# A nanobody against a HicB-like antitoxin

The target is a HicB-like antitoxin of toxin-antitoxin system domain-containing protein.

Target sequence: MEFTAVYIEVPEGFIAFVEELPGVNTQGETLQEARENLQEATAMVLEANRELAEQSLAGKTVVKEQFVPVP

Starting nanobody (numbered sequentially along the chain): QVQLQQSGGGLVQAGGSLRLSCAASGRISSIYIMGWFRQAPGKEREFVGGIVWEISVTTYADSVRGRFTISRDDAKATVYLQMNSLKPEDTAVYYCATLQRIEFPGIPVLRIIWGQGTQVTVSS

Predicted structure:
Amino acid sequence: MEFTAVYIEVPEGFIAFVEELPGVNTQGETLQEARENLQEATAMVLEANRELAEQSLAGKTVVKEQFVPVP
Amino acid sequence: QVQLQQSGGGLVQAGGSLRLSCAASGRISSIYIMGWFRQAPGKEREFVGGIVWEISVTTYADSVRGRFTISRDDAKATVYLQMNSLKPEDTAVYYCATLQRIEFPGIPVLRIIWGQGTQVTVSS
């Protein structure tokens, strides 16, 4: 499954977000800056979300596997 | 606005330790996540680890988990990266970064702010 980056031009530059991932967003003064910033913002938010989810698993017996959704 | 000032870094032998600091100033209440990326020559910048500011939850990339530790000095708005058991592959420029909650224009978004970068070199 691939994600969709959306860029909205505004007078101050660009707003960027990932359509499928609530809370993953950023901004930039140019399209290229917004594009680059979105990469780093995605990494920071997803790793934070992963750790919060991991903490909810403490003390449980779990099974983990890679999940690739079928279209 | 938030400004980031990095300190620390340098040359160390494999197996050694270094501690990096990143001091935030300005609108500290707007910080969402603060952490580190690194970039070795010829490689893409990669996430190292971070801390969710309000609840002090730390997270780490798999490549450094168990060797690197992030801590925070609440009074100084400073985050530390303690790097232990360093390997030559940890050699990189380390960038402190923060996601700041802002309005742009009038819409809540996350702004990334970068520190200036510091070189960490691990010799064999």
């Amino acid at each position: 499954m691939e994600f969709t980056a959306v860029y909205i031009e505004v007078p101050e530059g660009f707003i960027a977000f990932v359509e499928e991932l609530p809370g993953v967003n950023t901004q930039g003064e140019t399209l290229q800056e917004a594009r680059e910033n979105l990469q780093e913002a995605t990494a920071m938010v997803l790793e934070a979300n992963r750790e919060l989810a991991e903490q909810s698993l403490a003390g449980k017996t779990v099974v983990k596997e890679q999940f690739v959704p079928v279209p | 606005q938030v400004q980031l000032q990095q300190s620390g870094g340098g040359l160390v032998q494999a197996g050694g330790s270094l501690r990096l600091s990143c001091a935030a100033s300005g609108r500290i209440s707007s910080i969402y996540i603060m952490g580190w990326f690194r970039q070795a020559p010829g490689k893409e910048r990669e996430f190292v680890g971070g801390i969710v500011w309000e609840i002090s939850v730390t997270t780490y990339a798999d490549s450094v988990r168990g060797r690197f530790t992030i801590s925070r000095d609440d009074a100084k708005a400073t985050v530390y990266l303690q790097m232990n058991s360093l390997k030559p592959e940890d050699t990189a420029v380390y960038y402190c970064a923060t996601l700041q909650r802002i309005e742009f224009p009038g819409i809540p978004v996350l702004r990334i702010i970068w520190g200036q970068g510091t070189q960490v070199t691990v010799s064999s």

All structures here were computed rather than measured, so read every effect on binding as a prediction.

## CDR2 and the target helix

The first variant carried V52I in CDR2, where the binder's Val52 only grazed target Ala48. The predicted verdict was improved binding. Ile52 packed against both Ala48 and Leu52 of the target helix, suggesting that its extra carbon filled a small hydrophobic gap. Elsewhere, binder Ile33 lost touch with target Val45, and binder Thr59 lost its hydrogen bond to the backbone of target Glu47. This variant became the baseline, the design on which further swaps were made.

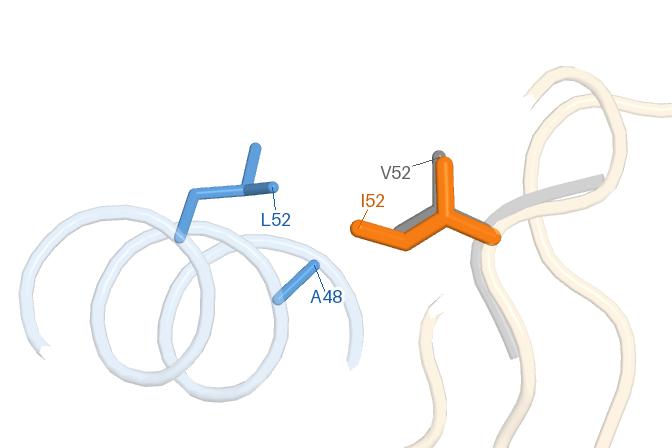
V52I beside target Ala48 and Leu52, with the old side chain gray, the new one orange and target residues blue. These views use one predicted model apiece and draw its polar contacts as dashes; the discussion ignores those that don't recur across predictions.

T58P replaced a CDR2 threonine that brushed target Glu51. After this swap, the binder was predicted to hold the target about as tightly as the baseline did. Proline made the same glancing contact, although binder Val57 lost its packing on target Leu52. Position 58 seemed too peripheral to matter much, and the baseline stayed.

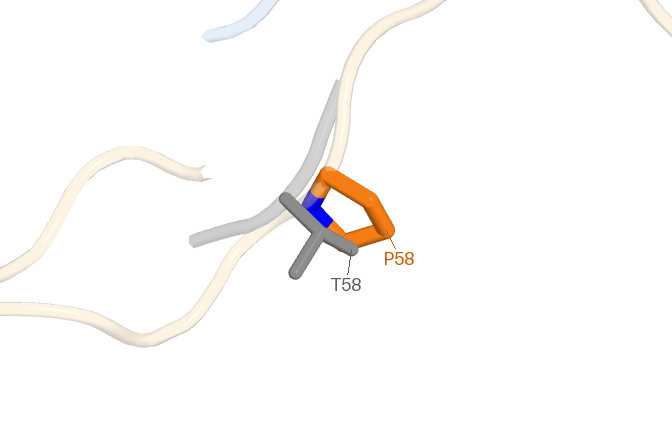
T58P, with no target residue near enough to be drawn.

## CDR3, CDR1 and the surfaces they face

I52V+F104Y+V109I undid the first swap and altered CDR3. Binder Ile52 had packed on target Ala48 and Leu52, Phe104 on target Val10, Glu12, Ile15 and Gln27, and Val109 on target Gln27. The combination yielded a far looser binder in the prediction, with no reliable pose, and was dropped. Valine at 52 had been workable in the starting design, so suspicion falls on the added hydroxyl at 104 or the added bulk at 109, though neither was tested alone.

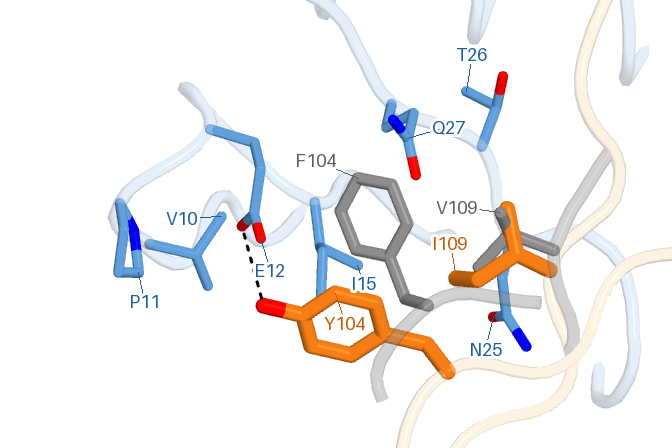
F104Y and V109I with target Val10, Pro11, Glu12, Ile15 and Asn25 to Gln27.

R111K changed a CDR3 arginine that lay against target Gln27. Introducing it left predicted binding intact. Lysine kept that contact, binder Thr59 regained its hydrogen bond, and binder Val109 reached target Thr26. One long, flexible, positive side chain could apparently stand in for another, but without a gain the baseline kept arginine.

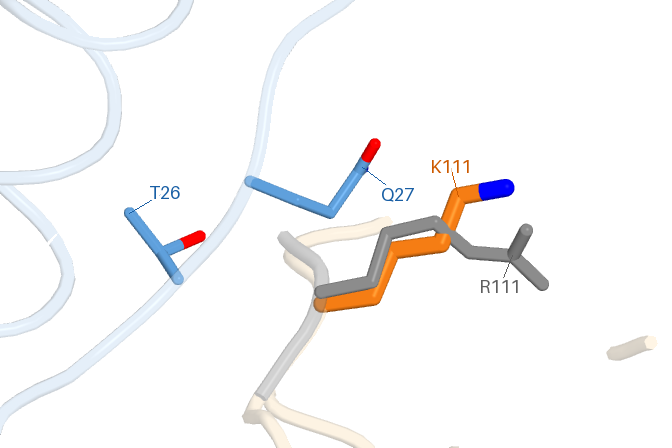
R111K next to target Thr26 and Gln27.

R111W put tryptophan in place of the same arginine beside target Gln27. The modeled interaction suffered badly, and the binder could no longer be placed with confidence. A broad, rigid ring may not fit where arginine and lysine could bend along the surface. The swap was discarded.

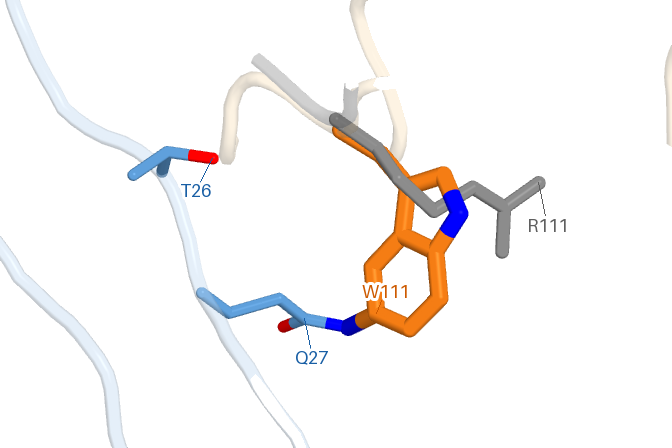
R111W next to target Thr26 and Gln27.

In CDR1, I33Y replaced an isoleucine resting on Met44 of the target helix. The computed verdict was greatly reduced binding, and Ile33 stayed. With no dependable pose to inspect, the cause is uncertain, but tyrosine plausibly crowded a methionine already surrounded by binder Phe37, Phe47 and Leu99.

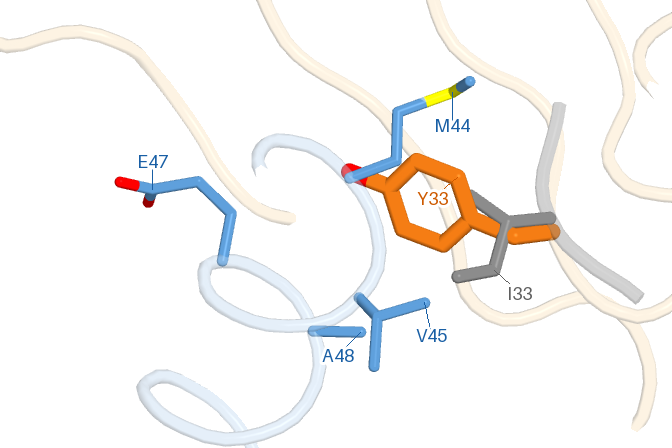
I33Y with target Met44, Val45, Glu47 and Ala48.

I107V shortened a CDR3 isoleucine that packed on target Ile15. Afterward, the binder's predicted grip was about the same as the baseline's. Valine still reached Ile15, so the missing carbon probably contributed little. The swap was not carried forward.

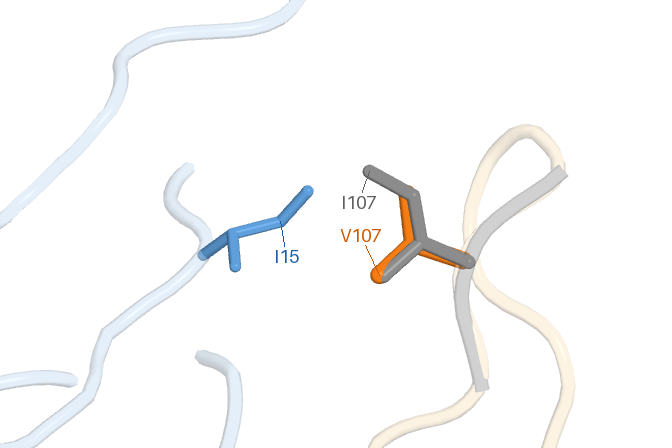
I107V against target Ile15.

F104P removed the CDR3 ring that spanned target Val10, Glu12, Ile15 and Gln27. Applied to this binder, it gave a much looser predicted complex with no settled pose. Proline covers far less surface than phenylalanine and also restricts the backbone, and either effect could have disrupted the loop's fit. Phe104 was retained.

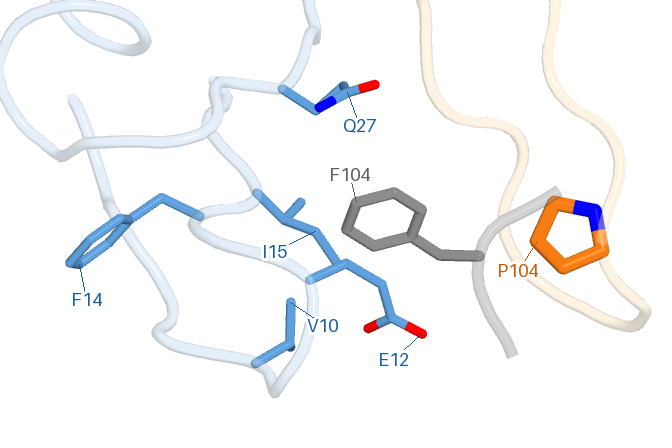
F104P laid onto the earlier design's pose, with target Val10, Glu12, Phe14, Ile15 and Gln27.

I33V+R111N+I112M changed binder residues that touched, respectively, target Met44, target Gln27, and the helix at target Asn37, Glu40 and Ala41. Introducing the set lowered predicted binding, and it was rejected. The model offered no trustworthy pose. Shorter side chains at 33 and 111 might have lost their reach, but the decline cannot be pinned on any one swap.

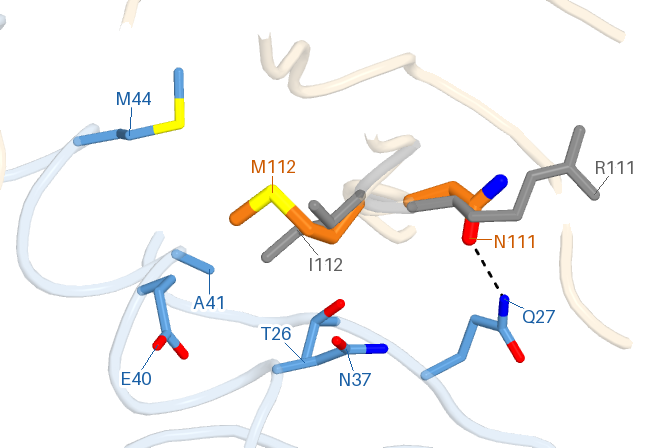
I112M and R111N with target Thr26, Gln27, Asn37, Glu40, Ala41 and Met44.

## The CDR3 loop and its surroundings

P105A replaced the proline following binder Phe104, which in the baseline leaned on target Glu12. The predicted interaction benefited greatly. Ala105 packed on target Val10 instead, Phe104 extended its contact to target Gly13, and binder Pro108 formed a backbone hydrogen bond with target Asn25. Binder Thr59 also recovered its hydrogen bond, while Leu110 stopped packing on target Asn25. Since alanine adds no bulk, the likely explanation is that removing the proline ring let the loop settle into a better fit. This became the new baseline.

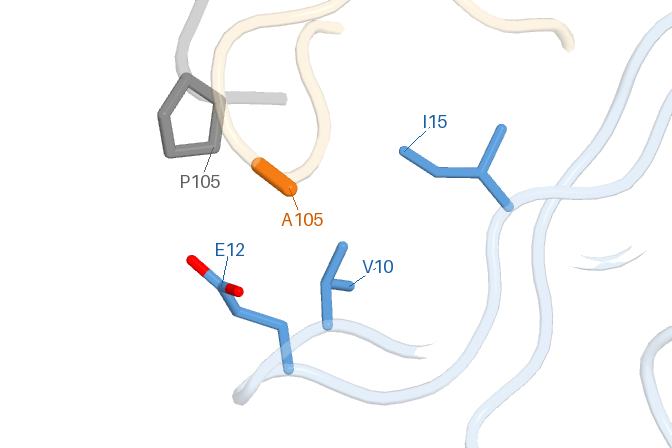
P105A with target Val10, Glu12 and Ile15.

I33A+T59S+I107Y involved all three CDRs. Binder Ile33 had packed on target Met44 and Ile107 on target Ile15, while Thr59 had packed on target Glu47 and Glu51 and bonded to the Glu47 backbone. The predicted verdict was sharply reduced binding. Ala33 hardly reached Met44, Ser59 kept only its packing on Glu47, and Tyr107 stayed on Ile15. Binder Ile102 picked up target Gln27, but Ile52 and Val57 lost helix contacts and Pro108 lost its hydrogen bond. Thinner packing along the helix is a plausible cause, though the swaps were not separated. None was kept.

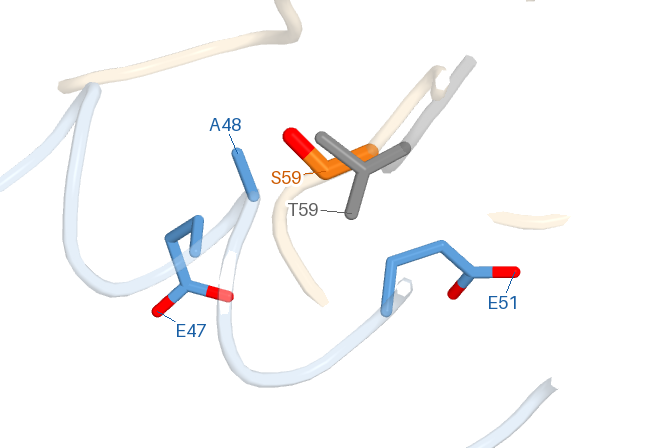
T59S with target Glu47, Ala48 and Glu51.

R111K was then made on the Ala105 baseline, where arginine still lay against target Gln27. After the swap, the modeled complex held about as tightly as before. Lysine again preserved the contact, supporting the idea that the two side chains were interchangeable here. The baseline did not change.

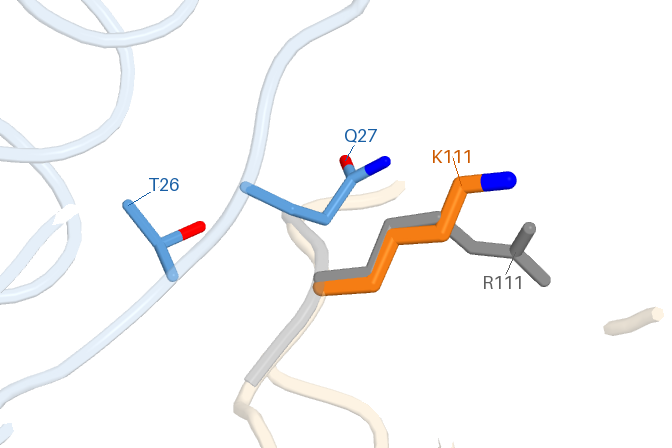
R111K on the Ala105 baseline, beside target Thr26 and Gln27.

E103L replaced a CDR3 glutamate that had no consistent contact with the target. It yielded a binder predicted to be equivalent to the baseline. Leucine found no steady partner either, and a hydrophobic side chain offers little without a surface to cover. Glu103 remained.

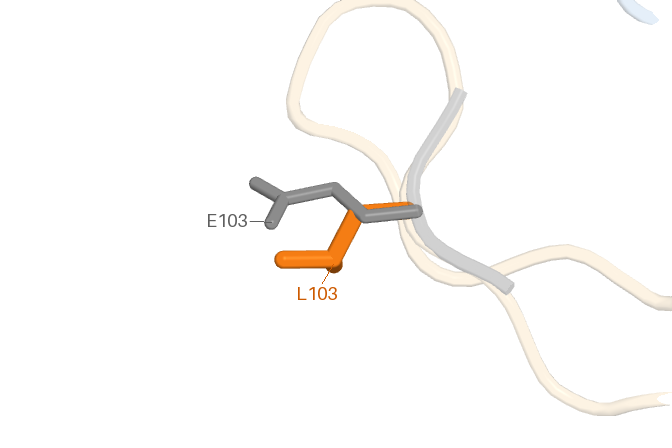
E103L, with no target residue near enough to be drawn.

## The helix face and the edges of the interface

L99Y enlarged a CDR3 leucine seated on target Ala41 and Met44. Introducing it lowered predicted binding steeply and left no credible pose. As with tyrosine at binder position 33, the ring was probably too large for the space around Met44. The baseline kept leucine.

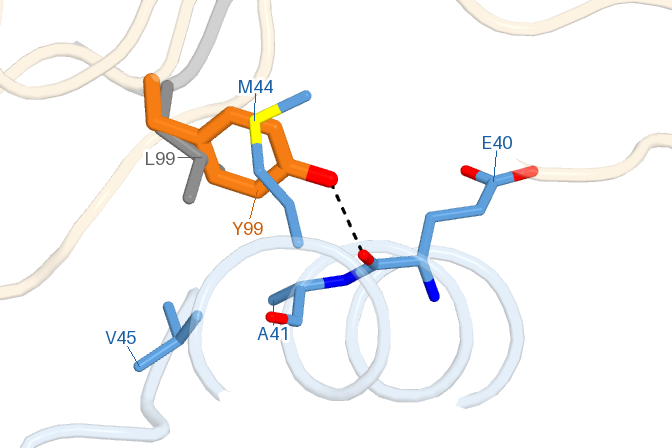
L99Y with target Glu40, Ala41, Met44 and Val45.

In I55L+T59I+F104D, the outgoing binder residues were Ile55, which skimmed target Leu52; Thr59, which met target Glu47 and Glu51; and Phe104, which covered target Val10, Glu12, Gly13, Ile15 and Gln27. The computed interaction suffered heavily. Leu55 packed on Leu52, and Ile59 gave up the hydrogen bond but reached target Ala48. Asp104, however, packed only on Ile15 and put a negative charge near Glu12. That repulsion and the lost ring are the likeliest causes, although the other swaps cannot be cleared. The variant was set aside.

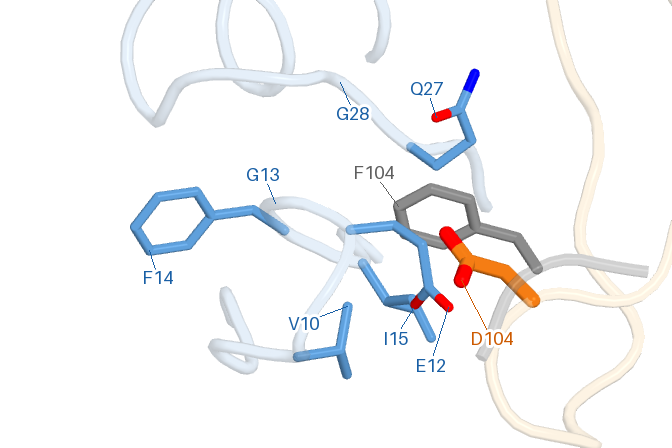
F104D with target Val10, Glu12 to Ile15, Gln27 and Gly28.

A97Y changed an alanine at the base of CDR3 that only just reached target Met44. The modeled verdict was reduced binding. Tyr97 did pack on Met44, and binder Ile112 gained helix contacts, but binder Ile33 and Phe47 lost Met44 and Phe37 lost target Ala43. The ring seems to have made room for itself by displacing established packing, so Ala97 stayed.

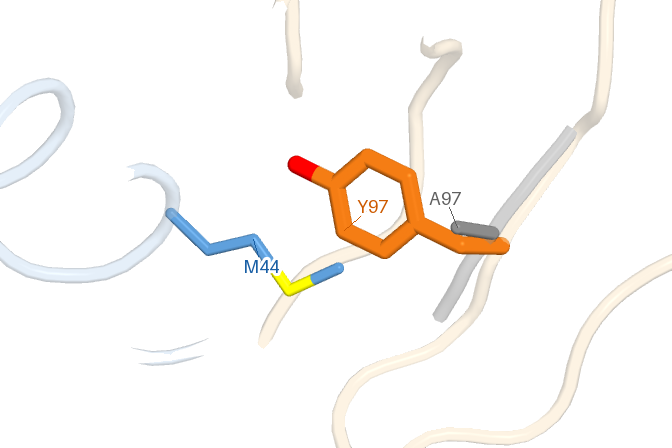
A97Y against target Met44.

## Where the binder meets the target's strands and helix

T59L+L110N+I112L altered CDR2 and CDR3 together. Binder Thr59 had packed on target Glu47 and Glu51 and bonded to the Glu47 backbone, Leu110 had made backbone hydrogen bonds to target Asn25 and Thr26, and Ile112 had rested on target Asn37 and Glu40. After these swaps, the binder was predicted to hold on more tightly than the baseline did.

Leu59 traded the hydrogen bond for packing that included target Ala48, and binder Arg65 formed a salt bridge with Glu47. Asn110 kept the backbone bonds, packed on Asn25 and added a side-chain hydrogen bond to it, while Leu112 preserved isoleucine's contacts. Binder Pro108 and Val109 lost some contact with the strand. A polar side chain at the strand edge and fuller helix packing may both have helped, but neither was isolated. All three swaps entered the baseline.

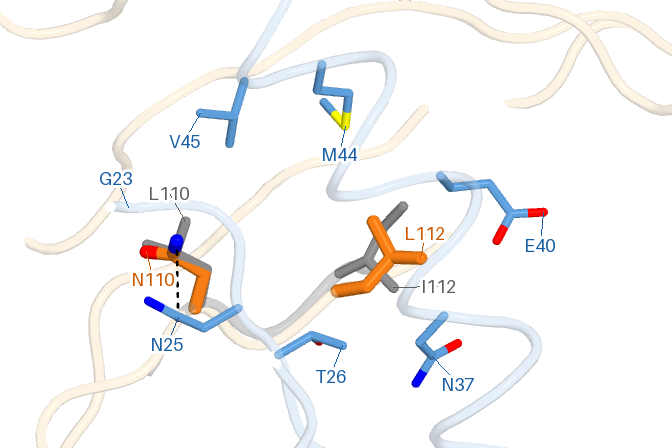
L110N and I112L with target Gly23, Asn25, Thr26, Asn37, Glu40, Met44 and Val45.

T58N+F104T+N110Q replaced binder Thr58 at the fringe of target Glu51, Phe104 on the patch around target Ile15, and Asn110 against target Asn25 and Thr26. The result was predicted to bind on a par with the baseline. Asn58 remained peripheral. Thr104 covered only target Glu12 and Ile15 but hydrogen-bonded to target Gln27, and Gln110 bonded to the backbone of target Gly23 and Asn25. Binder Val109 and Arg111 lost Gln27. New polar bonds may have offset the lost packing, so the ring at 104 was not indispensable in this combination. The baseline was unchanged.

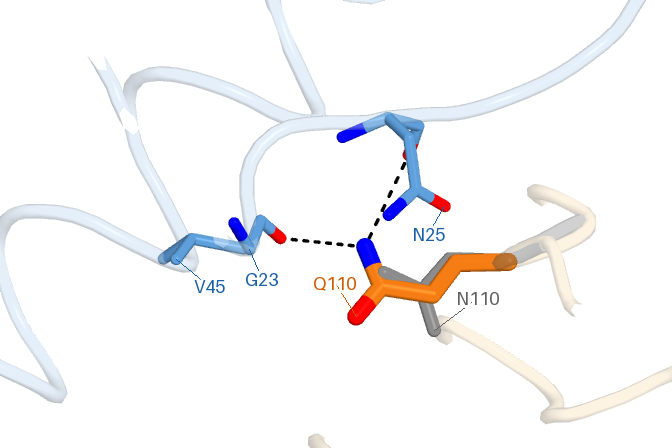
N110Q with target Gly23, Asn25 and Val45.

A105L enlarged the binder alanine that touched target Val10. Introducing it lowered predicted binding, and it was not adopted. Leucine still packed on Val10, but binder Phe104 lost target Gly13. Like the original proline, a side chain larger than alanine may have kept the loop from seating fully.

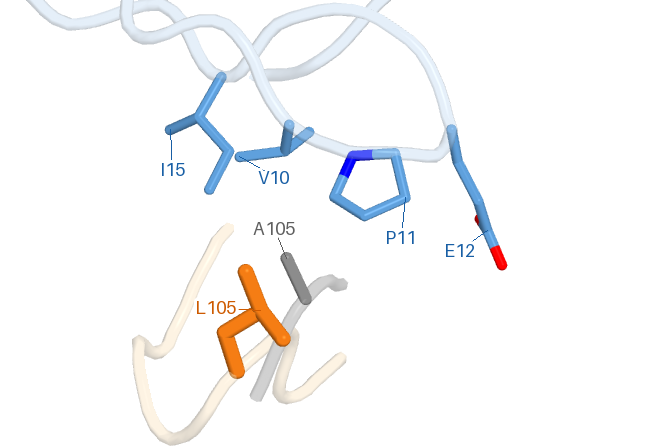
A105L with target Val10, Pro11, Glu12 and Ile15.

## What this target wants from a binder

The best design overall carried V52I+T59L+P105A+L110N+I112L. It had a confidently modeled interface and was predicted to bind far better than the starting nanobody.

Final sequence: QVQLQQSGGGLVQAGGSLRLSCAASGRISSIYIMGWFRQAPGKEREFVGGIIWEISVTLYADSVRGRFTISRDDAKATVYLQMNSLKPEDTAVYYCATLQRIEFAGIPVNRLIWGQGTQVTVSS

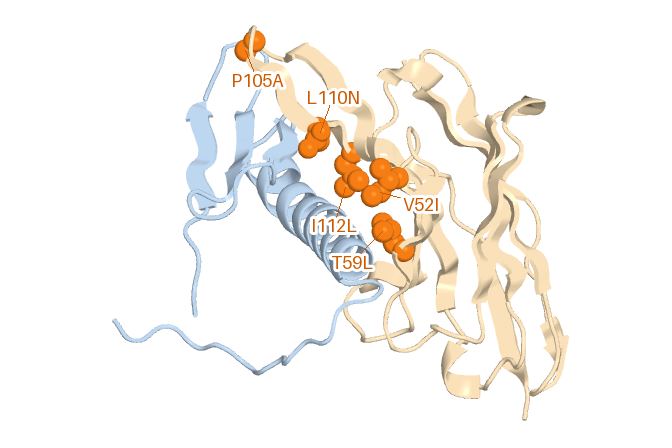
The whole final complex, with the target pale blue, the binder pale orange and side chains that differ from the start as orange spheres.

On the target helix, the predictions favor close hydrophobic packing. Binder Ile33, Phe37, Phe47 and Leu99 surrounded target Met44, and tyrosine at 33, 97 or 99 was unfavorable. Medium aliphatic side chains, Ile52, Val57 and Leu59, suited the stretch from target Glu47 to Gln55, with binder Arg65 supplying a charge partner for Glu47. Binder Leu112 and Trp114 covered the region around target Glu40.

On the strands and their connecting loop, the predictions favor a CDR3 with a small residue at 105 and broad coverage from Phe104. Threonine at 104 was tolerated alongside other swaps, whereas proline and a negative charge near target Glu12 are best avoided. Isoleucine or valine served at 107. Position 110 paired its backbone with target Asn25 and Thr26, and an amide side chain there added hydrogen bonding. Position 111 accepted arginine or lysine against target Gln27, but not tryptophan. Swaps at binder positions 58 and 103, which made little or no contact, offered no predicted gain.